Substitutions in a nanobody designed against a Streptomyces carrier domain-containing protein

The target is a carrier domain-containing protein from Streptomyces, possibly a single domain of it: MSQLPEQEEVSRIILEGLRDKLFLDGVTVDTNLVEPGLIDSAGFIRLFIVLEEEFDIEVTAHDLSLDRFQTVRSISEFVIAKRRRTVASESSVDAGRA

The starting nanobody, numbered sequentially rather than by an antibody scheme, is: QVQLVESGGGSVQAGGSLRLSCAASGKTSRIFLLGWFRQAPGKEREGVAALDLIFGKTYYADSVKGRFTVSLDNAKNTVYLQMNSLKPEDTALYYCAAGTGIDGDVLDPSLYDYWGQGTQVTVSA

Predicted structure:
Amino acid sequence: MSQLPEQEEVSRIILEGLRDKLFLDGVTVDTNLVEPGLIDSAGFIRLFIVLEEEFDIEVTAHDLSLDRFQTVRSISEFVIAKRRRTVASESSVDAGRA
Amino acid sequence: QVQLVESGGGSVQAGGSLRLSCAASGKTSRIFLLGWFRQAPGKEREGVAALDLIFGKTYYADSVKGRFTVSLDNAKNTVYLQMNSLKPEDTALYYCAAGTGIDGDVLDPSLYDYWGQGTQVTVSA
């Protein structure tokens, strides 16, 4: 299915960002980032910058939910949903809404 | 561009209570840190309380712990400072502040990008 390859690609990019930009090794798509304190507030802001740069999306205060940012899997779902809204809003024709 | 407007200041006798409000408006989408600061005459501005919006964590200066409580009403875009057991030493101009980053001491004014005009709190003996 087309969503599984996209989710795998998005998750891979996020995992690479955690390793390369936040220096977190050994993280999987289901590792809890929040409850054990693995990422602090400054770390999440750096992660938001990675997401905005890699996926051409905007992360705002209205997006904040600890449930949404618990794991790479849930962050990937958020990214995919944001990308779909961004692509739809950039359309020069409304024909794609149906 | 963020606008912050404080209200709720006034005069009260020692042992009394006040609740300050700070209404936020404008482009608040990138605000991740909210804080309350105060400045007494002849003193430097000091952090009183802060709220980290990513984790919902609150921070307080030692001088106000157990007496002051910071909270947020997301529906009204309003942050509050409940001040109980007020002392003459709490007399100051109180400022609401907002920041886009949380890299450092959240009670340090240098983390905050937007500031209100302040509301006066006066506590008489």
């Amino acid at each position: 299915m087309s969503q599984l390859p996209e989710q795998e690609e998005v998750s891979r990019i996020i995992l690479e960002g955690l390793r390369d930009k936040l220096f977190l090794d050994g993280v999987t798509v289901d590792t809890n980032l929040v409850e054990p304190g693995l990422i602090d507030s400054a770390g999440f802001i750096r992660l938001f910058i990675v997401l905005e740069e890699e996926f051409d999306i905007e992360v705002t205060a209205h997006d904040l939910s600890l449930d949404r940012f618990q794991t790479v899997r849930s962050i990937s779902e958020f990214v995919i949903a944001k990308r779909r809204r961004t692509v739809a809003s950039e359309s020069s024709v409304d024909a794609g809404r149906a | 561009q963020v606008q912050l407007v404080e209200s709720g200041g006034g005069s009260v006798q020692a042992g009394g209570s006040l609740r300050l409000s700070c209404a936020a408006s404008g482009k608040t989408s990138r605000i991740f840190l909210l804080g309350w600061f105060r400045q007494a005459p002849g003193k430097e501005r000091e952090g009183v309380a802060a709220l980290d919006l990513i984790f919902g964590k609150t921070y307080y200066a030692d001088s106000v712990k157990g007496r002051f409580t910071v909270s947020l009403d997301n529906a009204k875009n309003t942050v509050y400072l409940q001040m109980n057991s007020l002392k003459p030493e709490d007399t100051a101009l109180y400022y609401c502040a907002a920041g886009t980053g949380i890299d450092g001491d959240v009670l340090d004014p240098s983390l905050y990008d937007y500031w209100g005009q302040g509301t006066q709190v006066t506590v008489s003996a």

Every structure and every statement about binding here comes from computational prediction, not measurement.

(1) With Ser29Asn and Gly101Glu, the nanobody is expected to bind about as well as the starting design, which remains the reference. Ser29, in CDR1, lies against target Thr60 and makes a backbone-to-backbone hydrogen bond with Ala61. Asn29 stays on Thr60 but exchanges that bond for one to target Glu58, while binder Arg30 stops packing against Glu58 and binder Phe32 leaves Thr60. Gains and losses may roughly cancel. In CDR3, Glu101 only grazes target Ile45, as the glycine does.

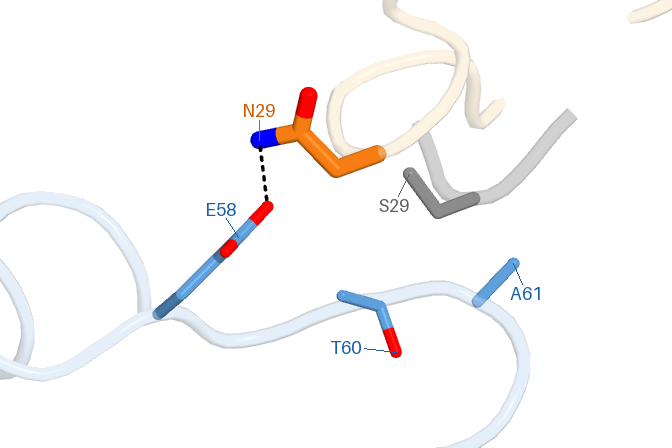
Ser29Asn beside target Glu58, Thr60 and Ala61, with the old side chain gray, the new one orange and target residues blue. In every panel, a dashed line is a polar contact in that particular model; the description keeps to bonds found in a majority of the models.

(2) Leu34Met, Ile102Phe and Tyr112Phe give an expected weaker binder, with no reliably predicted placement on the target. Of the replaced residues, only Ile102 in CDR3 makes steady contact, resting on Ser41 and Ile45 of a target helix. A rigid aromatic ring may fit there less well than a compact aliphatic chain, although the other substitutions could disturb the nanobody itself.

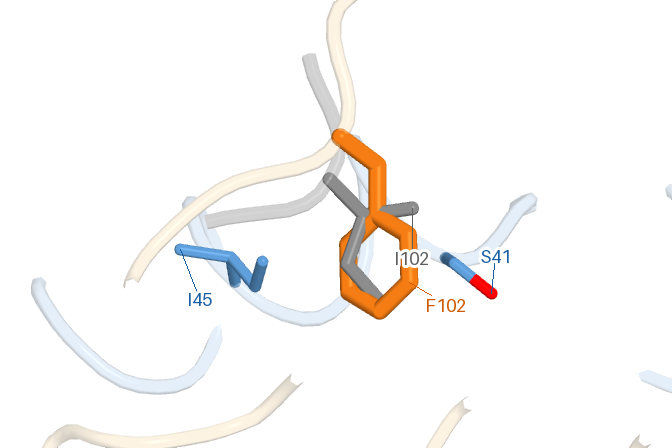
Ile102Phe with target Ser41 and Ile45.

(3) The variant carrying Ser29Thr and Ile54Arg is expected to be a much weaker binder. In the reference, Ile54 of CDR2 sits against target Ser41, Phe44 and Ile45, a largely hydrophobic helical face; the variant has no dependable binding geometry. Burying a long, charged arginine there would be costly, so it seems a likelier cause than the methyl group added at position 29.

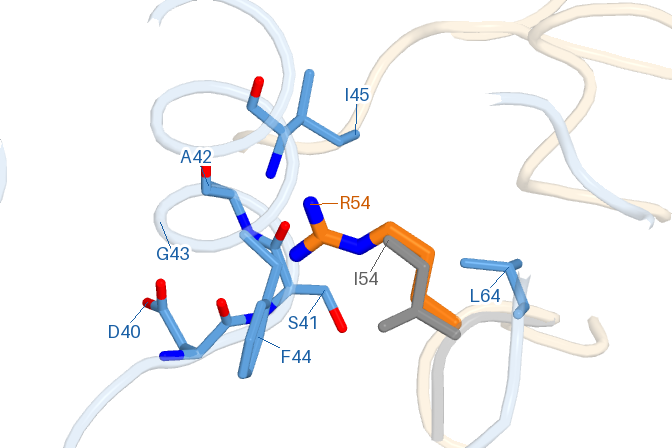
Ile54Arg, overlaid on the reference complex, near target Ser41, Phe44 and Ile45.

(4) Arg30Tyr, Ile31Phe and Phe32Thr, all in CDR1, are expected to make a much weaker binder, and the model cannot place it with confidence. Arg30 forms salt bridges with target Glu52 and Glu58, which a neutral tyrosine cannot reproduce. Phe32 covers target Thr60, Ala61 and Leu64, whereas threonine offers far less nonpolar surface. Ile31 only brushes Ala61. Losing either the charge or the ring could account for the result.

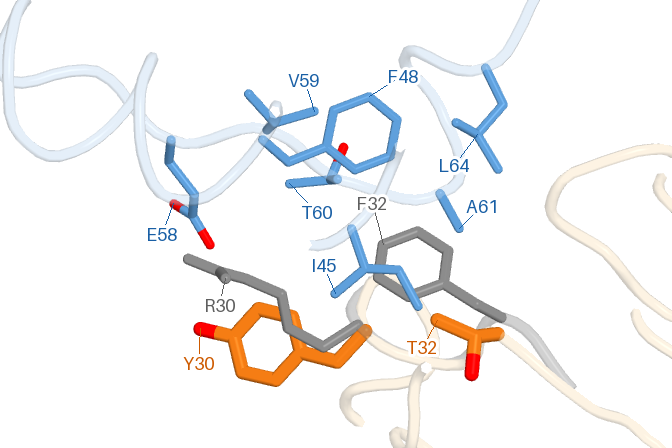
Phe32Thr and Arg30Tyr, overlaid on the reference complex, near target Glu58, Thr60, Ala61 and Leu64.

(5) Combining Phe32Pro, Phe55Ser and Gly101Ile yields an expected much weaker binder whose position on the target is uncertain. Phe55, in CDR2, spans target Val34, Asp40, Ser41, Phe44 and Leu66, a patch that a small polar serine would leave mostly uncovered. Proline removes the ring at position 32 and constrains the CDR1 backbone. Any packing that Ile101 might add near target Ile45 apparently does not compensate.

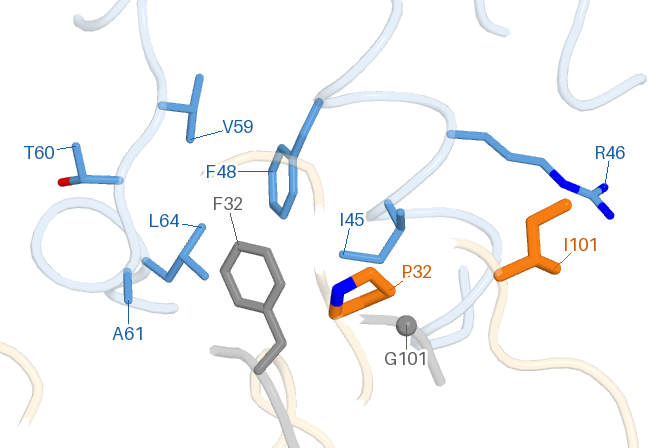
Phe32Pro and Gly101Ile among target Ile45, Phe48, Thr60, Ala61 and Leu64.

(6) For Arg30Tyr with Ile102Leu, the expectation is a much weaker binder, without a trustworthy model of the complex. Leucine keeps the size and hydrophobicity of Ile102, though its different branching could alter the fit on target Ser41 and Ile45. The more drastic change is the loss of positive charge facing target Glu52 and Glu58. Its recurrence from variant 4 suggests that this charge matters.

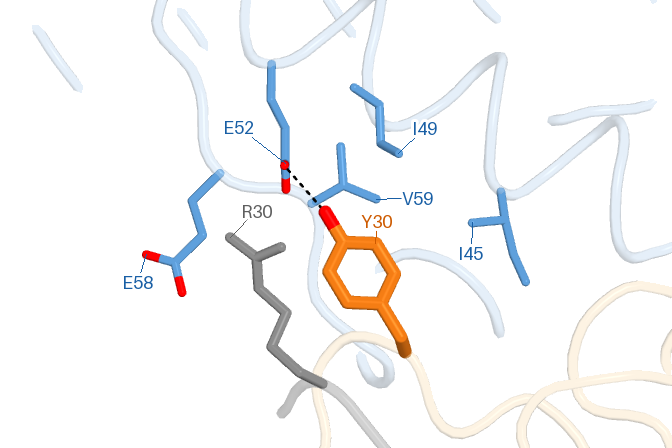
Arg30Tyr with target Glu52, Glu58 and Val59.

(7) The pair Phe55Asp and Gly101Tyr is expected to produce a weaker binder. Its contacts cannot be read reliably, but aspartate would put a negative charge where the phenyl ring meets target Phe44 and Leu66, close to the like charge of Asp40. That mismatch is a plausible cause, and it obscures any effect of the tyrosine near target Ile45.

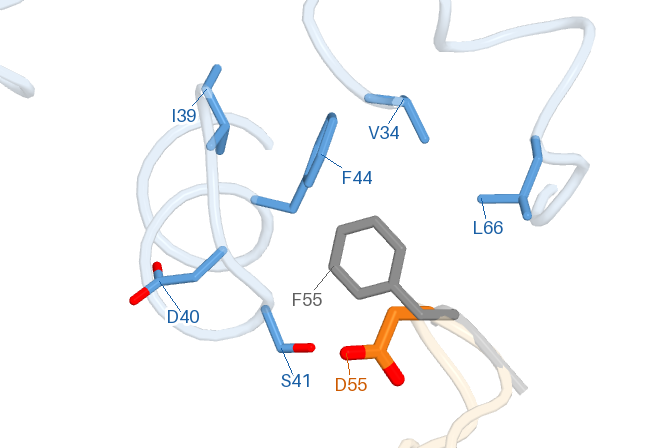
Phe55Asp, overlaid on the reference complex, near target Asp40, Phe44 and Leu66.

(8) Introducing Ser29Ile and Phe32Ile gives an expected weaker binder, with no well-defined arrangement on the target. Isoleucine keeps position 32 hydrophobic but lacks the reach and flat face that phenylalanine presents to target Thr60, Ala61 and Leu64. A branched residue at position 29 might also disturb the backbone hydrogen bond to Ala61.

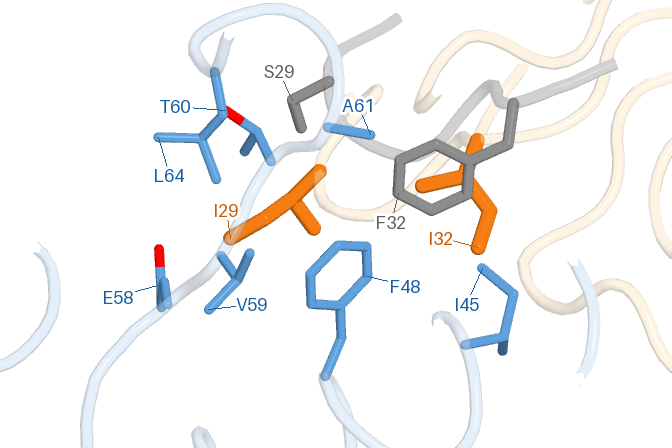
Phe32Ile and Ser29Ile near target Thr60, Ala61 and Leu64.

(9) With Phe32Pro and Asp103Ser, a weaker binder is expected, and its placement is unresolved. Asp103, in CDR3, makes only marginal contact with target Ala42, so serine has little direct interaction to remove. The loss of the Phe32 ring from the surface around target Ala61 and Leu64 is the more probable explanation.

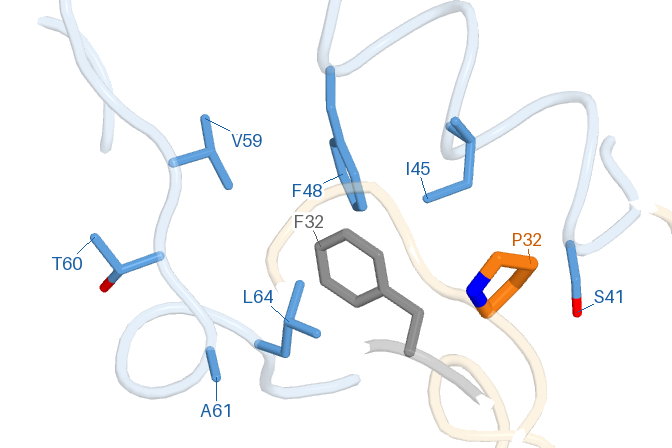
Phe32Pro with target Thr60, Ala61 and Leu64.

(10) Phe32Leu together with Phe55Val is expected to be a weaker binder, for which no convincing complex emerges. Both positions stay nonpolar, but leucine offers less surface to target Ala61 and Leu64, and valine may be too short to reach target Phe44. Hydrophobic character alone thus seems insufficient at one or both sites.

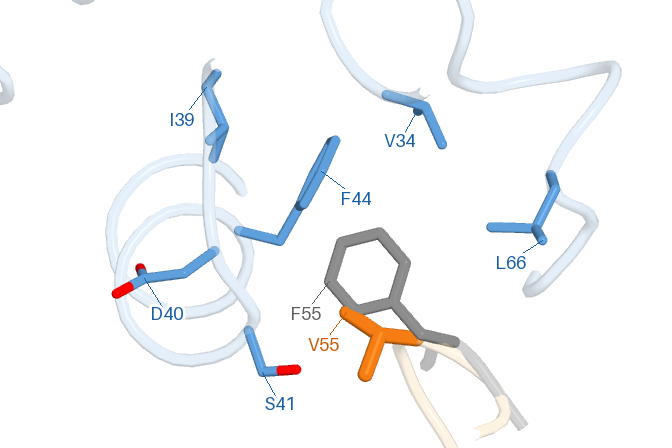
Phe55Val, overlaid on the reference complex, near target Val34, Phe44 and Leu66.

(11) The variant with Phe55Leu and Asp103Trp is expected to be a stronger binder and becomes the reference. Leu55 gives up target Val34 and Leu66 but retains Asp40, Ser41 and Phe44, so an aromatic ring is evidently not essential there. Where Asp103 merely skims target Ala42, Trp103 lays its broad indole against Ile45. This added hydrophobic burial is an attractive explanation, although neither substitution is tested alone.

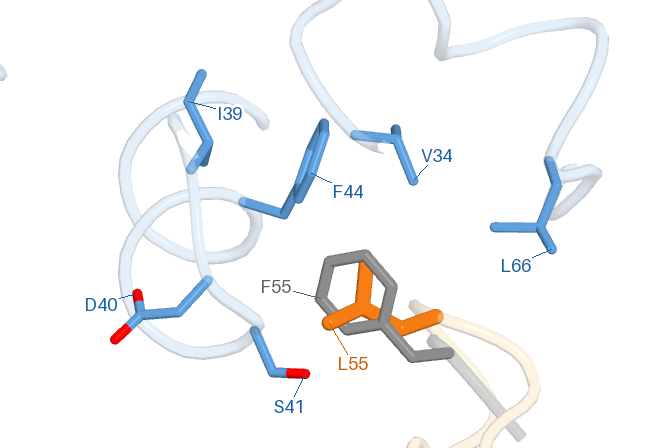
Phe55Leu with target Val34, Asp40, Ser41, Phe44 and Leu66.

(12) Adding Ser29Glu, Arg30Lys and Gly101Phe gives an expected stronger binder, and all are carried forward in a new reference. Glu29 preserves the serine's contact with target Thr60 and its backbone bond to Ala61. Lys30 keeps the salt bridge to target Glu52, loses that to Glu58, and gains a hydrogen bond to the backbone of Val59. Phe101 packs against target Ile45, which glycine scarcely reaches. The gain may come from this fuller coverage of the helix, from the new hydrogen bond, or from both.

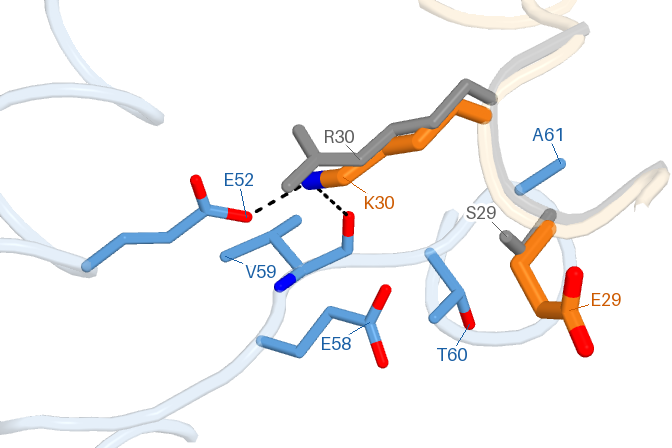
Ser29Glu and Arg30Lys with target Glu52, Glu58, Val59, Thr60 and Ala61.

(13) Glu29Ser with Lys30Ser is expected to be a much weaker binder, and the prediction no longer settles on a complex. Serine at position 29 supports the contacts with target Thr60 and Ala61 in earlier references, which points to position 30. A short, neutral serine there cannot form the salt bridge to target Glu52 and probably cannot reach the Val59 backbone.

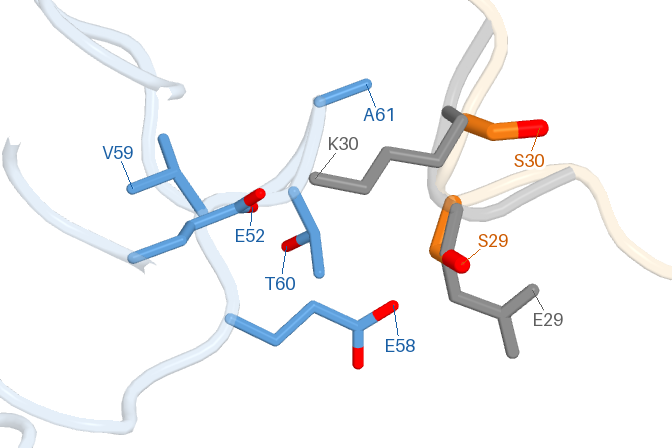
Glu29Ser and Lys30Ser, overlaid on the reference complex, near target Glu52, Val59, Thr60 and Ala61.

(14) Asp52Ser, Ile54Asp and Phe101Trp lead to an expected much weaker binder of uncertain orientation. In the current reference, binder Asp52 hydrogen bonds to target Ser41, and Ile54 nestles against Phe44, Ile45 and Phe48. A carboxylate in that hydrophobic site would lose its water with little in return. Shortening residue 52, or enlarging the ring that rests on Ile45, may add to the penalty.

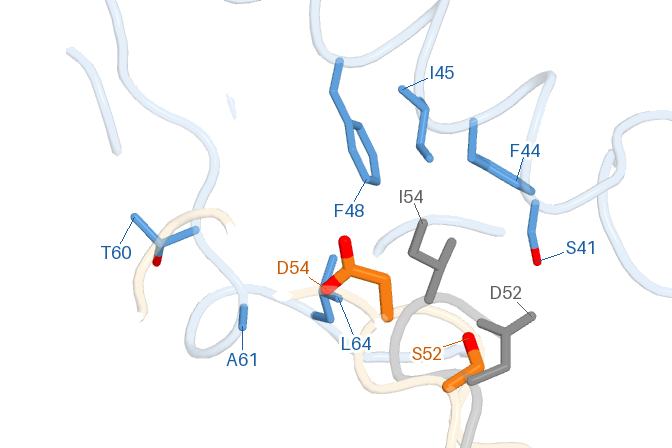
Ile54Asp and Asp52Ser, overlaid on the reference complex, near target Ser41, Phe44, Ile45 and Phe48.

(15) The combination of Glu29Arg, Leu53Phe and Thr100Ile is expected to be a weaker binder. Arg29 maintains the contacts with target Thr60 and Ala61 and adds a salt bridge to Glu58. Phe53 and Ile100, like the residues they replace, hardly engage target Leu64 and Ile45 respectively, and binder Ile102 loses its hold on Ile45. These contacts do not clearly explain the decline, but an extra salt bridge is evidently no guarantee of improvement.

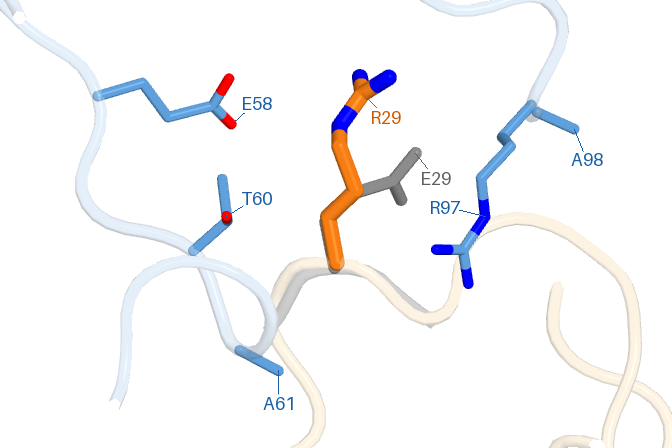
Glu29Arg with target Glu58, Thr60 and Ala61.

(16) Thr100Ser and Leu111Glu, both in CDR3, give an expected stronger binder, which becomes the reference. Position 100 remains at the fringe of target Ile45, and position 111 makes no lasting target contact before or after. Binder Ile102 parts from Ile45 here too, so that loss alone is unlikely to explain variant 15. The contacts do not account for the gain; an effect on the loop's conformation is possible.

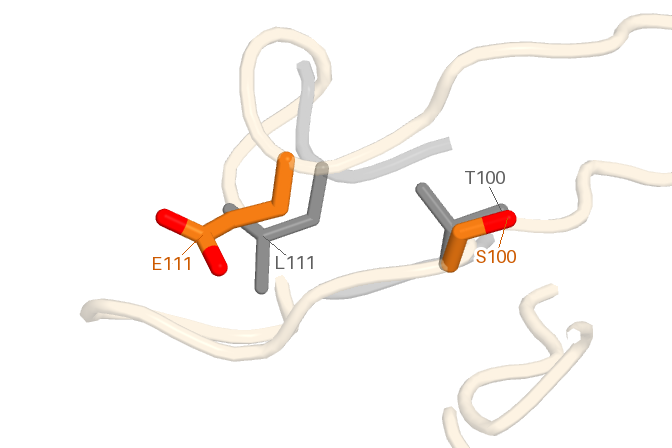
Thr100Ser and Leu111Glu, with no target residue near enough to be drawn.

(17) With Leu53His and Ile54His, the nanobody is expected to be a much weaker binder, and it cannot be positioned reliably. Leu53 is peripheral, just reaching target Leu64, whereas Ile54 fills the site formed by Phe44, Ile45 and Phe48. A polar imidazole probably suits that surface poorly, in keeping with the variants that place arginine or aspartate there.

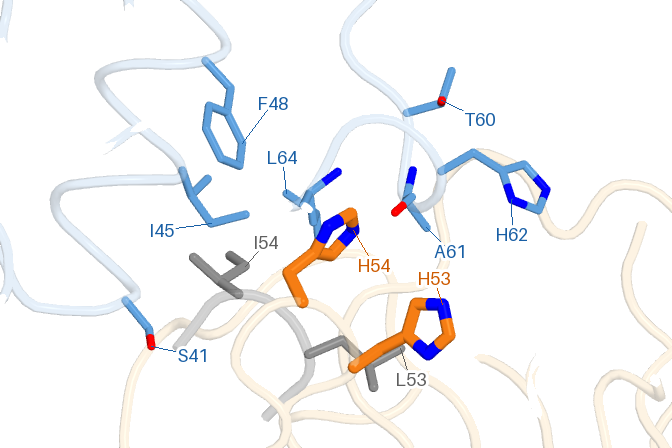
Ile54His and Leu53His, overlaid on the reference complex, near target Ile45, Phe48 and Leu64.

(18) The variant bearing Lys30Gly, Ile54Val and Ile102Ala is expected to be a much weaker binder, with no credible binding mode. Glycine removes the side chain that pairs with target Glu52, bonds to the Val59 backbone and leans on Glu58. Valine offers less bulk to target Phe44, Ile45 and Phe48, and alanine less to Ser41. The lost charge fits earlier results at position 30, but the smaller nonpolar residues may share responsibility.

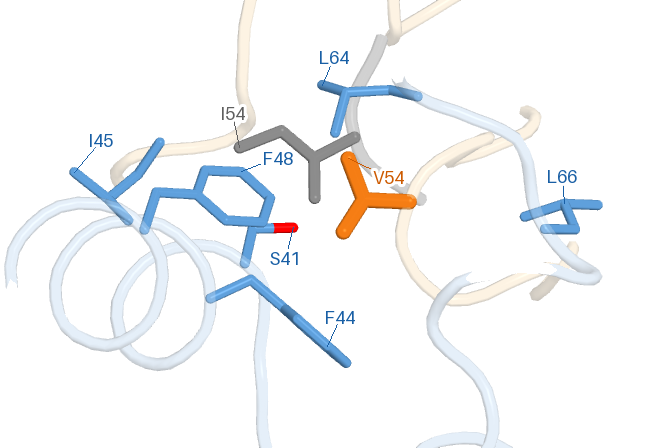
Ile54Val among target Phe44, Ile45 and Phe48.

The best design overall is variant 16, which carries Ser29Glu, Arg30Lys, Phe55Leu, Thr100Ser, Gly101Phe, Asp103Trp and Leu111Glu. It is expected to be a much stronger binder than the starting nanobody, although its interface is predicted with only moderate confidence.

Its sequence is: QVQLVESGGGSVQAGGSLRLSCAASGKTEKIFLLGWFRQAPGKEREGVAALDLILGKTYYADSVKGRFTVSLDNAKNTVYLQMNSLKPEDTALYYCAAGSFIWGDVLDPSEYDYWGQGTQVTVSA

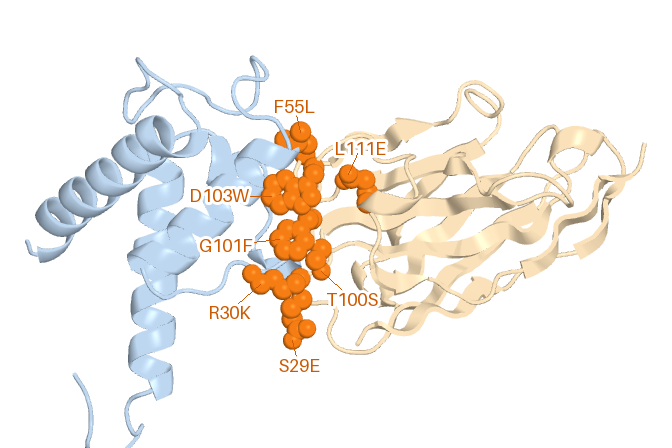
The final complex, with the target pale blue, the binder pale orange and the side chains that differ from the start as orange spheres.

The predictions favor a binder that covers the target's hydrophobic helical face with sizeable nonpolar side chains. Binder Ile54 occupies Phe44, Ile45 and Phe48, while Leu55 lies on Asp40, Ser41 and Phe44. From CDR3, Phe101 rests on Ile45 and Trp103 extends across Ala42, Ile45 and Arg46. Target Ser41 takes a hydrogen bond from binder Asp52 and packing from Ile102.

Beside this face, the predictions favor lysine or arginine at binder position 30, opposite target Glu52, and phenylalanine at position 32, over Thr60, Ala61 and Leu64. Position 29 tolerates varied side chains, probably because its hydrogen bond to Ala61 uses the backbone. They disfavor a neutral residue at 30, replacement of the ring at 32, charged or polar residues at 54, and small or charged residues at 55. Because every variant combines substitutions, these preferences are inferred from recurring patterns rather than isolated effects.